Side-chain substitutions in a minibinder against an IS30-like HTH domain-containing protein

The starting design was a 73-residue minibinder that laid two helices against a largely helical bacterial target, a transposase IS30-like HTH domain-containing protein. All structures and effects on binding were computed rather than measured.

Target sequence, possibly one domain of the protein: MATYPSLVKKRMRTFYRSLNERDRRHYAAIEALKLGHGGIGYISQVLGCDQKTISREITELESDIEPSDPLRKKEEAVNA

Starting design: MSEKERAERLAKNLFEILELQVEENAGDKEFIRNFLKNAKKIEKLLRRFSGDSDKFSKEWKKVIKKAKKILKQ

In silico complex, binder last:
Amino acid sequence: MATYPSLVKKRMRTFYRSLNERDRRHYAAIEALKLGHGGIGYISQVLGCDQKTISREITELESDIEPSDPLRKKEEAVNA
Amino acid sequence: MSEKERAERLAKNLFEILELQVEENAGDKEFIRNFLKNAKKIEKLLRRFSGDSDKFSKEWKKVIKKAKKILKQ
């Protein structure tokens, strides 16, 4: 499994922290997909995010499911 | 900060990180294959960050070209 040097991991964390919650999930999924086996666990450790959140995001992306409302509260707000 | 400035900053930071990751793992062809295998999914997510800009597409193509070149070695 590939690993990154500390400088690269610091850049990843800084970028991650600059994102909103939705984009954080997307970014974590991108990073985990690139690593293959063990990637979810590694990225969770690097970024400090929940493995289940990463796994769910990847599954939704692989299913080519359009994000109708990833926050779920937006379906009603969008119509208002 | 304007939305244009935010999008440019995000794109710059993201592509710098992606290039560093490819370069740091250039000797690991399994990493590069996984990167290319998922390239379309990665691009879809990247476009959600910054929208659909020609600058974004040009930078993304450069990363992909570098990764493919590494596999040919």

Binder helix 1 ran from target F15 and L19 past R11 toward the target's N-terminal loop. Helix 2 returned from that loop across target K34, L33 and I30 to H26. Each variant was made from, and compared with, the best design so far, termed the reference. All substitutions were in the binder.

1. Q21M replaced a helix 1 glutamine that lay against target Y4 and hydrogen-bonded to target E31 and K34. The variant scored far below the reference. It could not be placed reliably on the target, but methionine's inability to make those hydrogen bonds was a plausible cause.

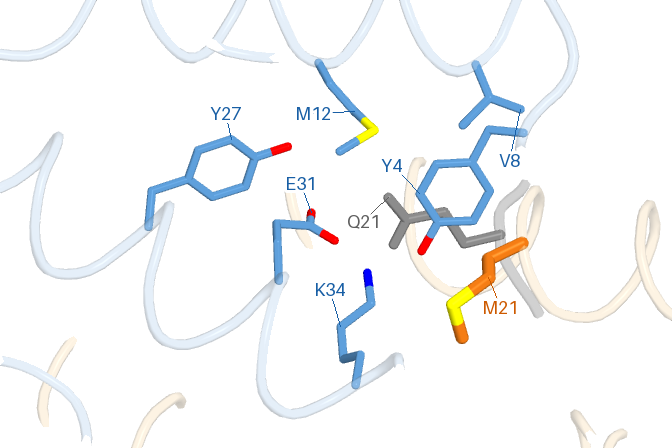
Q21M near target Y4, E31 and K34, with the old side chain gray, the new one orange and target residues blue. In every panel, a dashed line is a polar contact in that particular model; the discussion ignores those that don't recur across predictions.

2. L18I altered a helix 1 leucine resting against target K34. The score was essentially unchanged. Isoleucine only grazed K34, suggesting that this contact was dispensable or was offset by shifts elsewhere.

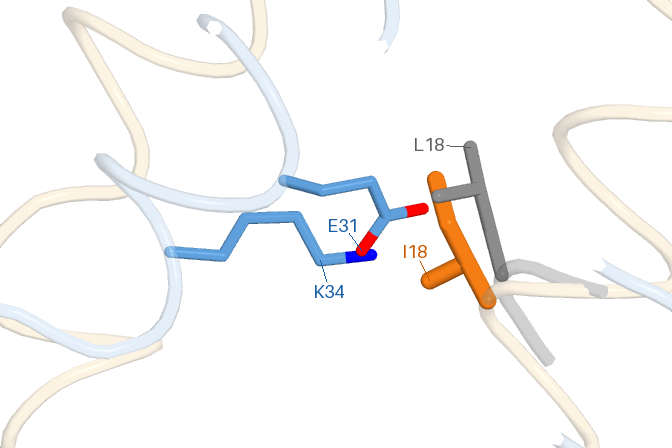
L18I beside target E31 and K34.

3. F49E put a carboxylate in place of a helix 2 ring that contacted target D23, H26, Y27 and I30. It scored about level with the reference. Glutamate met target L19 and D23, close to the latter's like charge, and the contacts did not explain why this was tolerated.

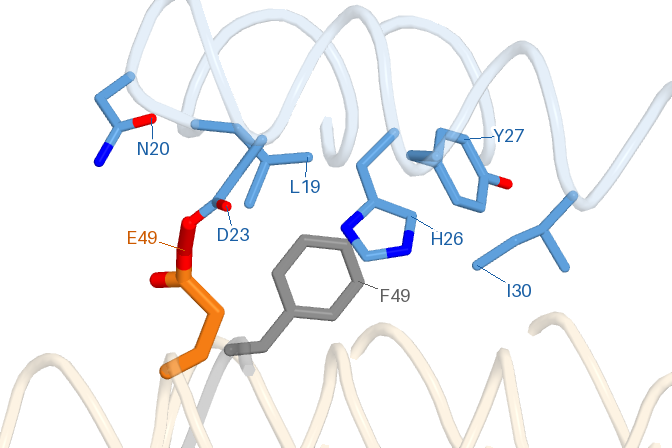
F49E among target L19, D23, H26, Y27 and I30.

4. R48F exchanged a helix 2 arginine that touched target H26 and P67. Little changed in the score. Phenylalanine retained only H26, so the positive charge appeared unnecessary.

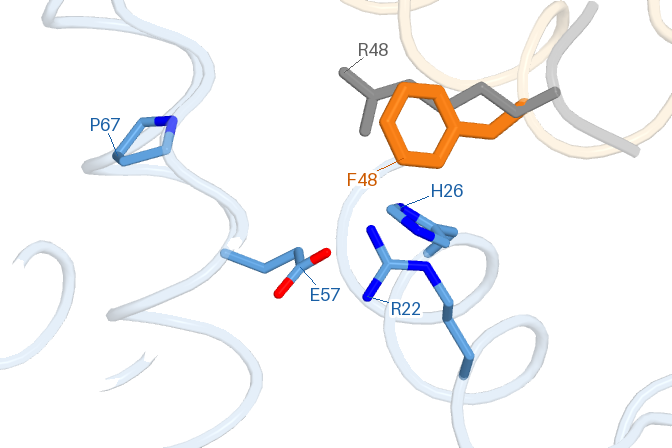
R48F near target H26 and P67.

5. E24Q neutralized a helix 1 glutamate lying against target P5. The variant roughly matched the reference. Glutamine kept that contact, which probably depended more on shape than on charge.

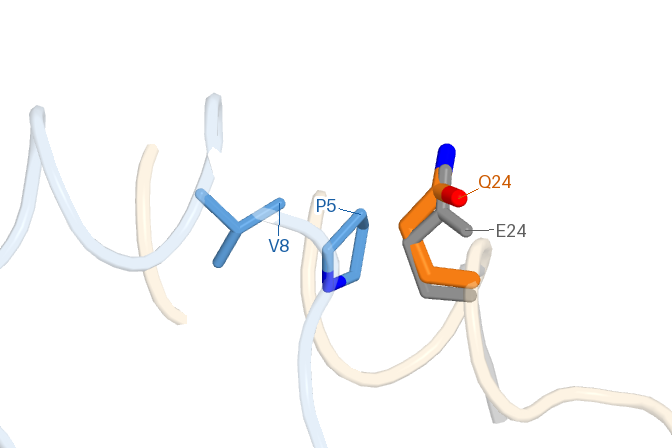
E24Q beside target P5 and V8.

6. Q21W introduced a bulky ring where glutamine had contacted target Y4 and bonded to target E31 and K34. The score fell far below that of the reference. Tryptophan touched Y4 and K34 but made neither hydrogen bond. Together with Q21M, this suggested that nonpolar contact could not replace an amide able to donate to a carboxylate and accept from a lysine.

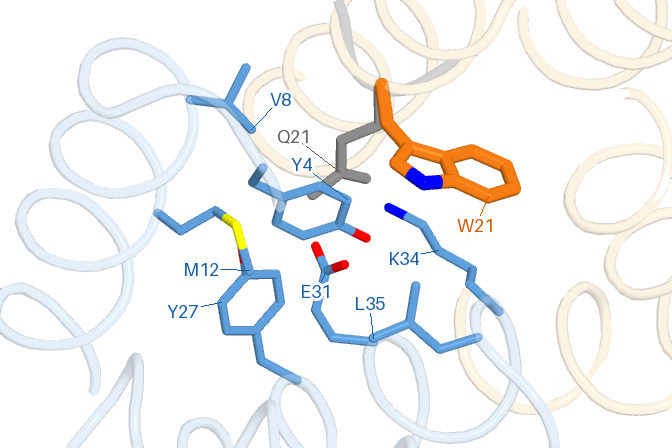
Q21W among target Y4, E31, K34 and L35.

7. F31W enlarged a helix 2 ring that sat against target A2, Y4 and L35. This variant scored above the reference and took its place. Tryptophan gave up L35, kept A2 and Y4, and added a hydrogen bond to Y4. The indole, which combines an aromatic face with a donor NH, probably suited the tyrosine better.

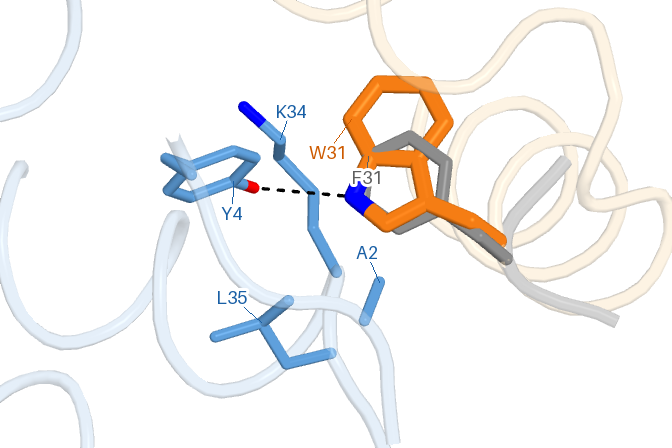
F31W near target A2, Y4 and L35.

8. R48T, made with F31W now in place, shortened an arginine that had no persistent target contact in this reference. No clear difference in score followed. Threonine merely brushed target H26, again suggesting that position 48 contributed little.

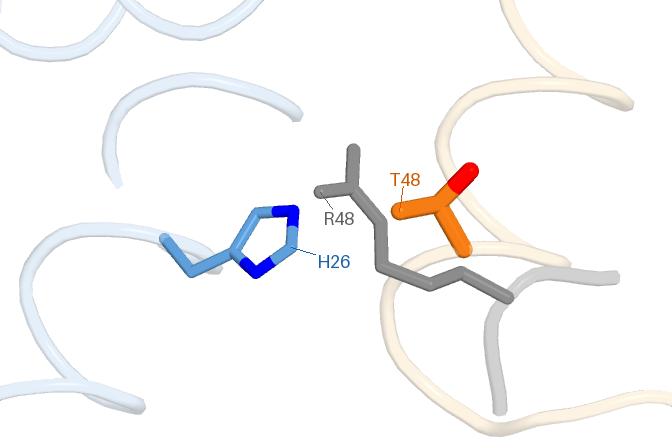
R48T near target H26, with the old binder superimposed on the new pose.

9. E24I placed a branched hydrophobic residue where glutamate met target P5. It scored below the reference. Isoleucine reached both P5 and V8 of the target, but binder W31 lost target A2 and binder L10 lost target F15. Since glutamine had been tolerated, branching or lost polarity was a likelier cause than lost charge.

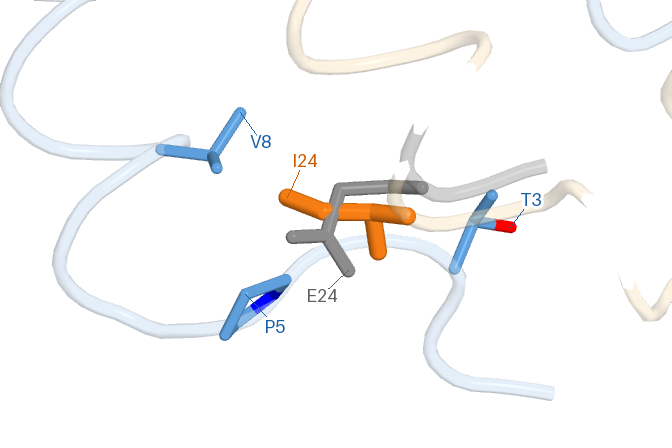
E24I beside target T3, P5 and V8.

10. N25M replaced a helix 1 asparagine in marginal contact with target A2 and Y4. The variant scored far above the reference, and N25M was carried forward with F31W. Methionine settled against Y4, its longer, flexible, nonpolar chain presumably covering a ring that asparagine had scarcely reached.

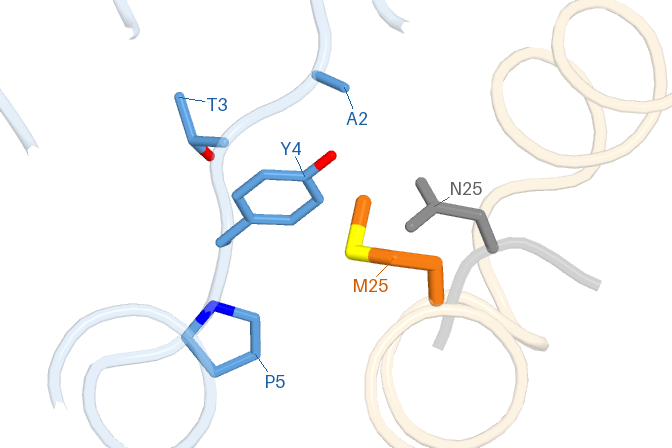
N25M near target A2, T3, Y4 and P5.

11. L46I moved the branch point of a helix 2 leucine that rested on target I30. The result was a score below the new reference. Isoleucine hardly reached I30, and binder F49 lost target Y27, suggesting that shape mattered here as well as hydrophobicity.

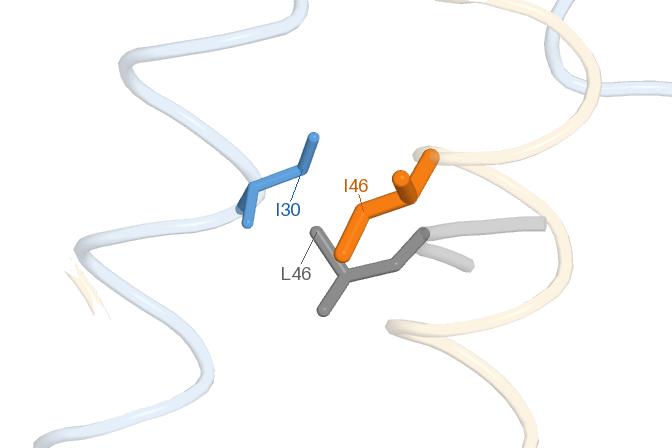
L46I beside target I30.

12. L10K introduced a charge where a helix 1 leucine touched target F15. It scored on a par with the reference and was not retained. Lysine lay along target F15 and L19 and formed a salt bridge with target D23. Binder R6 lost its own bridge to D23, so one ion pair may simply have replaced another.

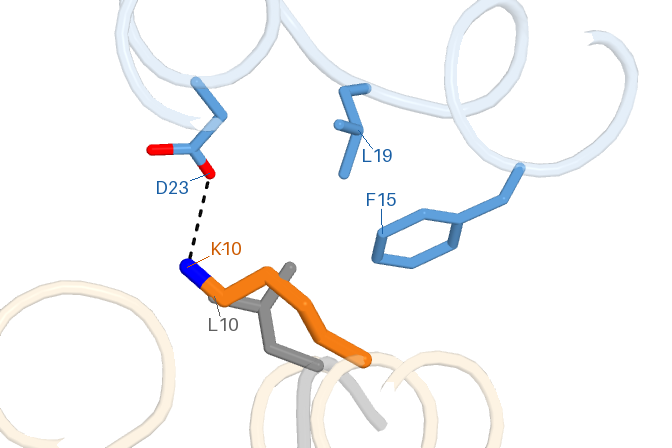
L10K near target F15, L19 and D23.

13. N13I removed a helix 1 amide that hydrogen-bonded to target R11 and touched target F15. The variant scored below the reference. Isoleucine preserved the F15 contact, leaving the missing hydrogen bond as the likely cost.

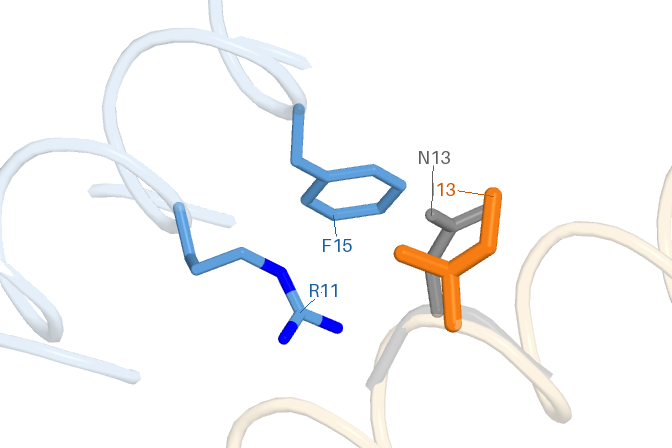
N13I beside target R11 and F15.

14. W31D substituted a small acid for the tryptophan that contacted target A2 and bonded to target Y4. Its score lay far below the reference. Aspartate touched target M1 and A2 and hydrogen-bonded to the A2 backbone, but lost Y4. Both phenylalanine and tryptophan had engaged that tyrosine, and a bond elsewhere apparently could not compensate.

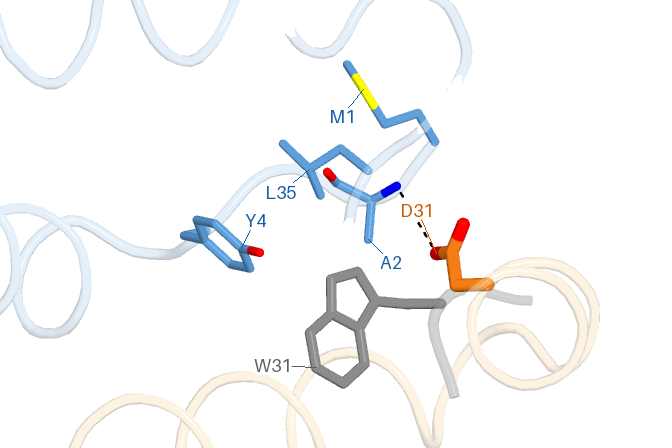
W31D near target M1, A2 and Y4.

15. I17N made polar a helix 1 position nestled among target R11, M12 and F15. This variant scored far below the reference. Asparagine kept only R11, while binder N13 lost its bond to that arginine and binder Q21 lost target Y4. Isoleucine probably served as a hydrophobic anchor that also positioned its neighbors.

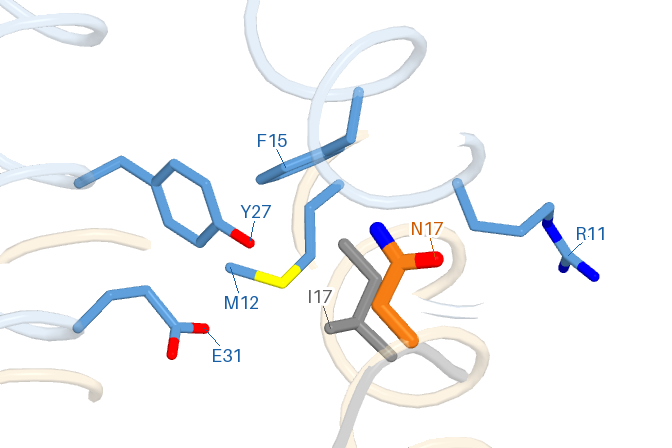
I17N among target R11, M12 and F15.

16. L10A truncated the leucine lying against target F15. The score dropped below that of the reference. Alanine scarcely met F15, and the bonds from binder R6 to target D23 and binder N13 to target R11 disappeared. Given that lysine was tolerated, the position seemed to need a chain long enough to reach the ring.

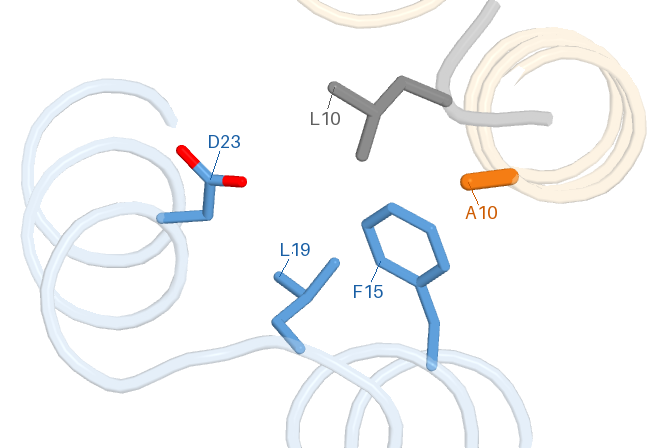
L10A near target F15, L19 and D23.

17. L14K placed a charge where a helix 1 leucine contacted target F15 and Y27. It scored far below the reference. Lysine still touched both rings, but binder F49 lost target Y27 and I30. The likely penalty was an unpaired charge in an aromatic patch, whereas lysine at position 10 had found an acidic partner.

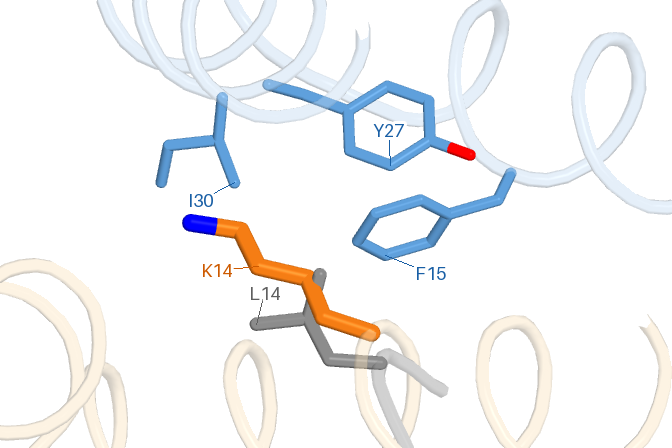
L14K among target F15, Y27 and I30.

18. F49T shrank the side chain spanning target D23, H26, Y27 and I30. The variant came in below the reference. Threonine made only glancing contact with H26 and I30. Because the longer glutamate had been tolerated, albeit in an earlier reference, short reach or β-branching seemed a better explanation than loss of aromaticity.

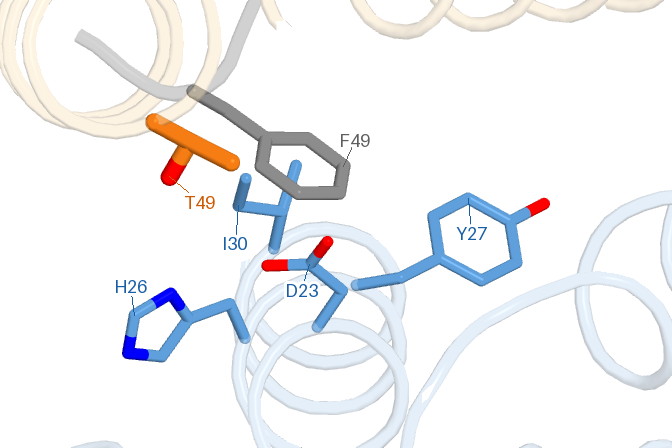
F49T near target D23, H26, Y27 and I30.

The best design was F31W+N25M, which scored far above the starting design and had a confidently predicted interface.

Final sequence: MSEKERAERLAKNLFEILELQVEEMAGDKEWIRNFLKNAKKIEKLLRRFSGDSDKFSKEWKKVIKKAKKILKQ

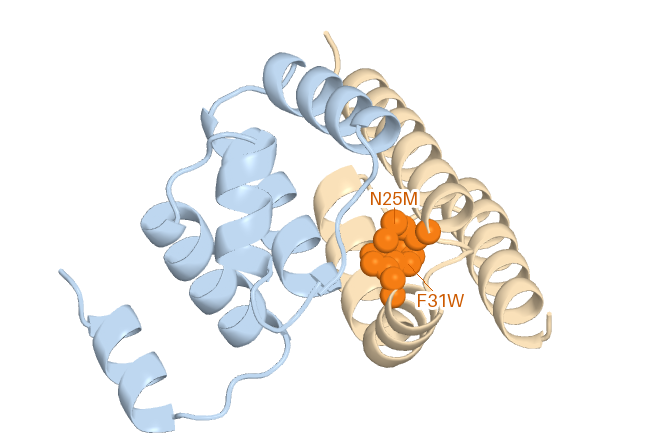
The whole final complex, with the target pale blue, the binder pale orange and the side chains that differ from the start as orange spheres.

The predictions favored a binder that surrounded target Y4, with tryptophan at position 31, methionine at 25 and a glutamine at 21 that also hydrogen-bonded to target E31 and K34. Around target F15, they favored hydrophobic binder residues I17 and L14, a long side chain at 10, and an asparagine at 13 bonded to target R11. Near target I30, leucine was preferred to isoleucine at binder position 46, and phenylalanine to threonine at 49, although glutamate was tolerated there. Position 48 was permissive, while 18 and 24 accepted conservative substitutions. Predicted binding suffered most from replacing the amide at 21, removing the ring at 31, or placing a charge at 14 or a polar group at 17. Isoleucine at 13 or 24 and alanine at 10 were also disfavored.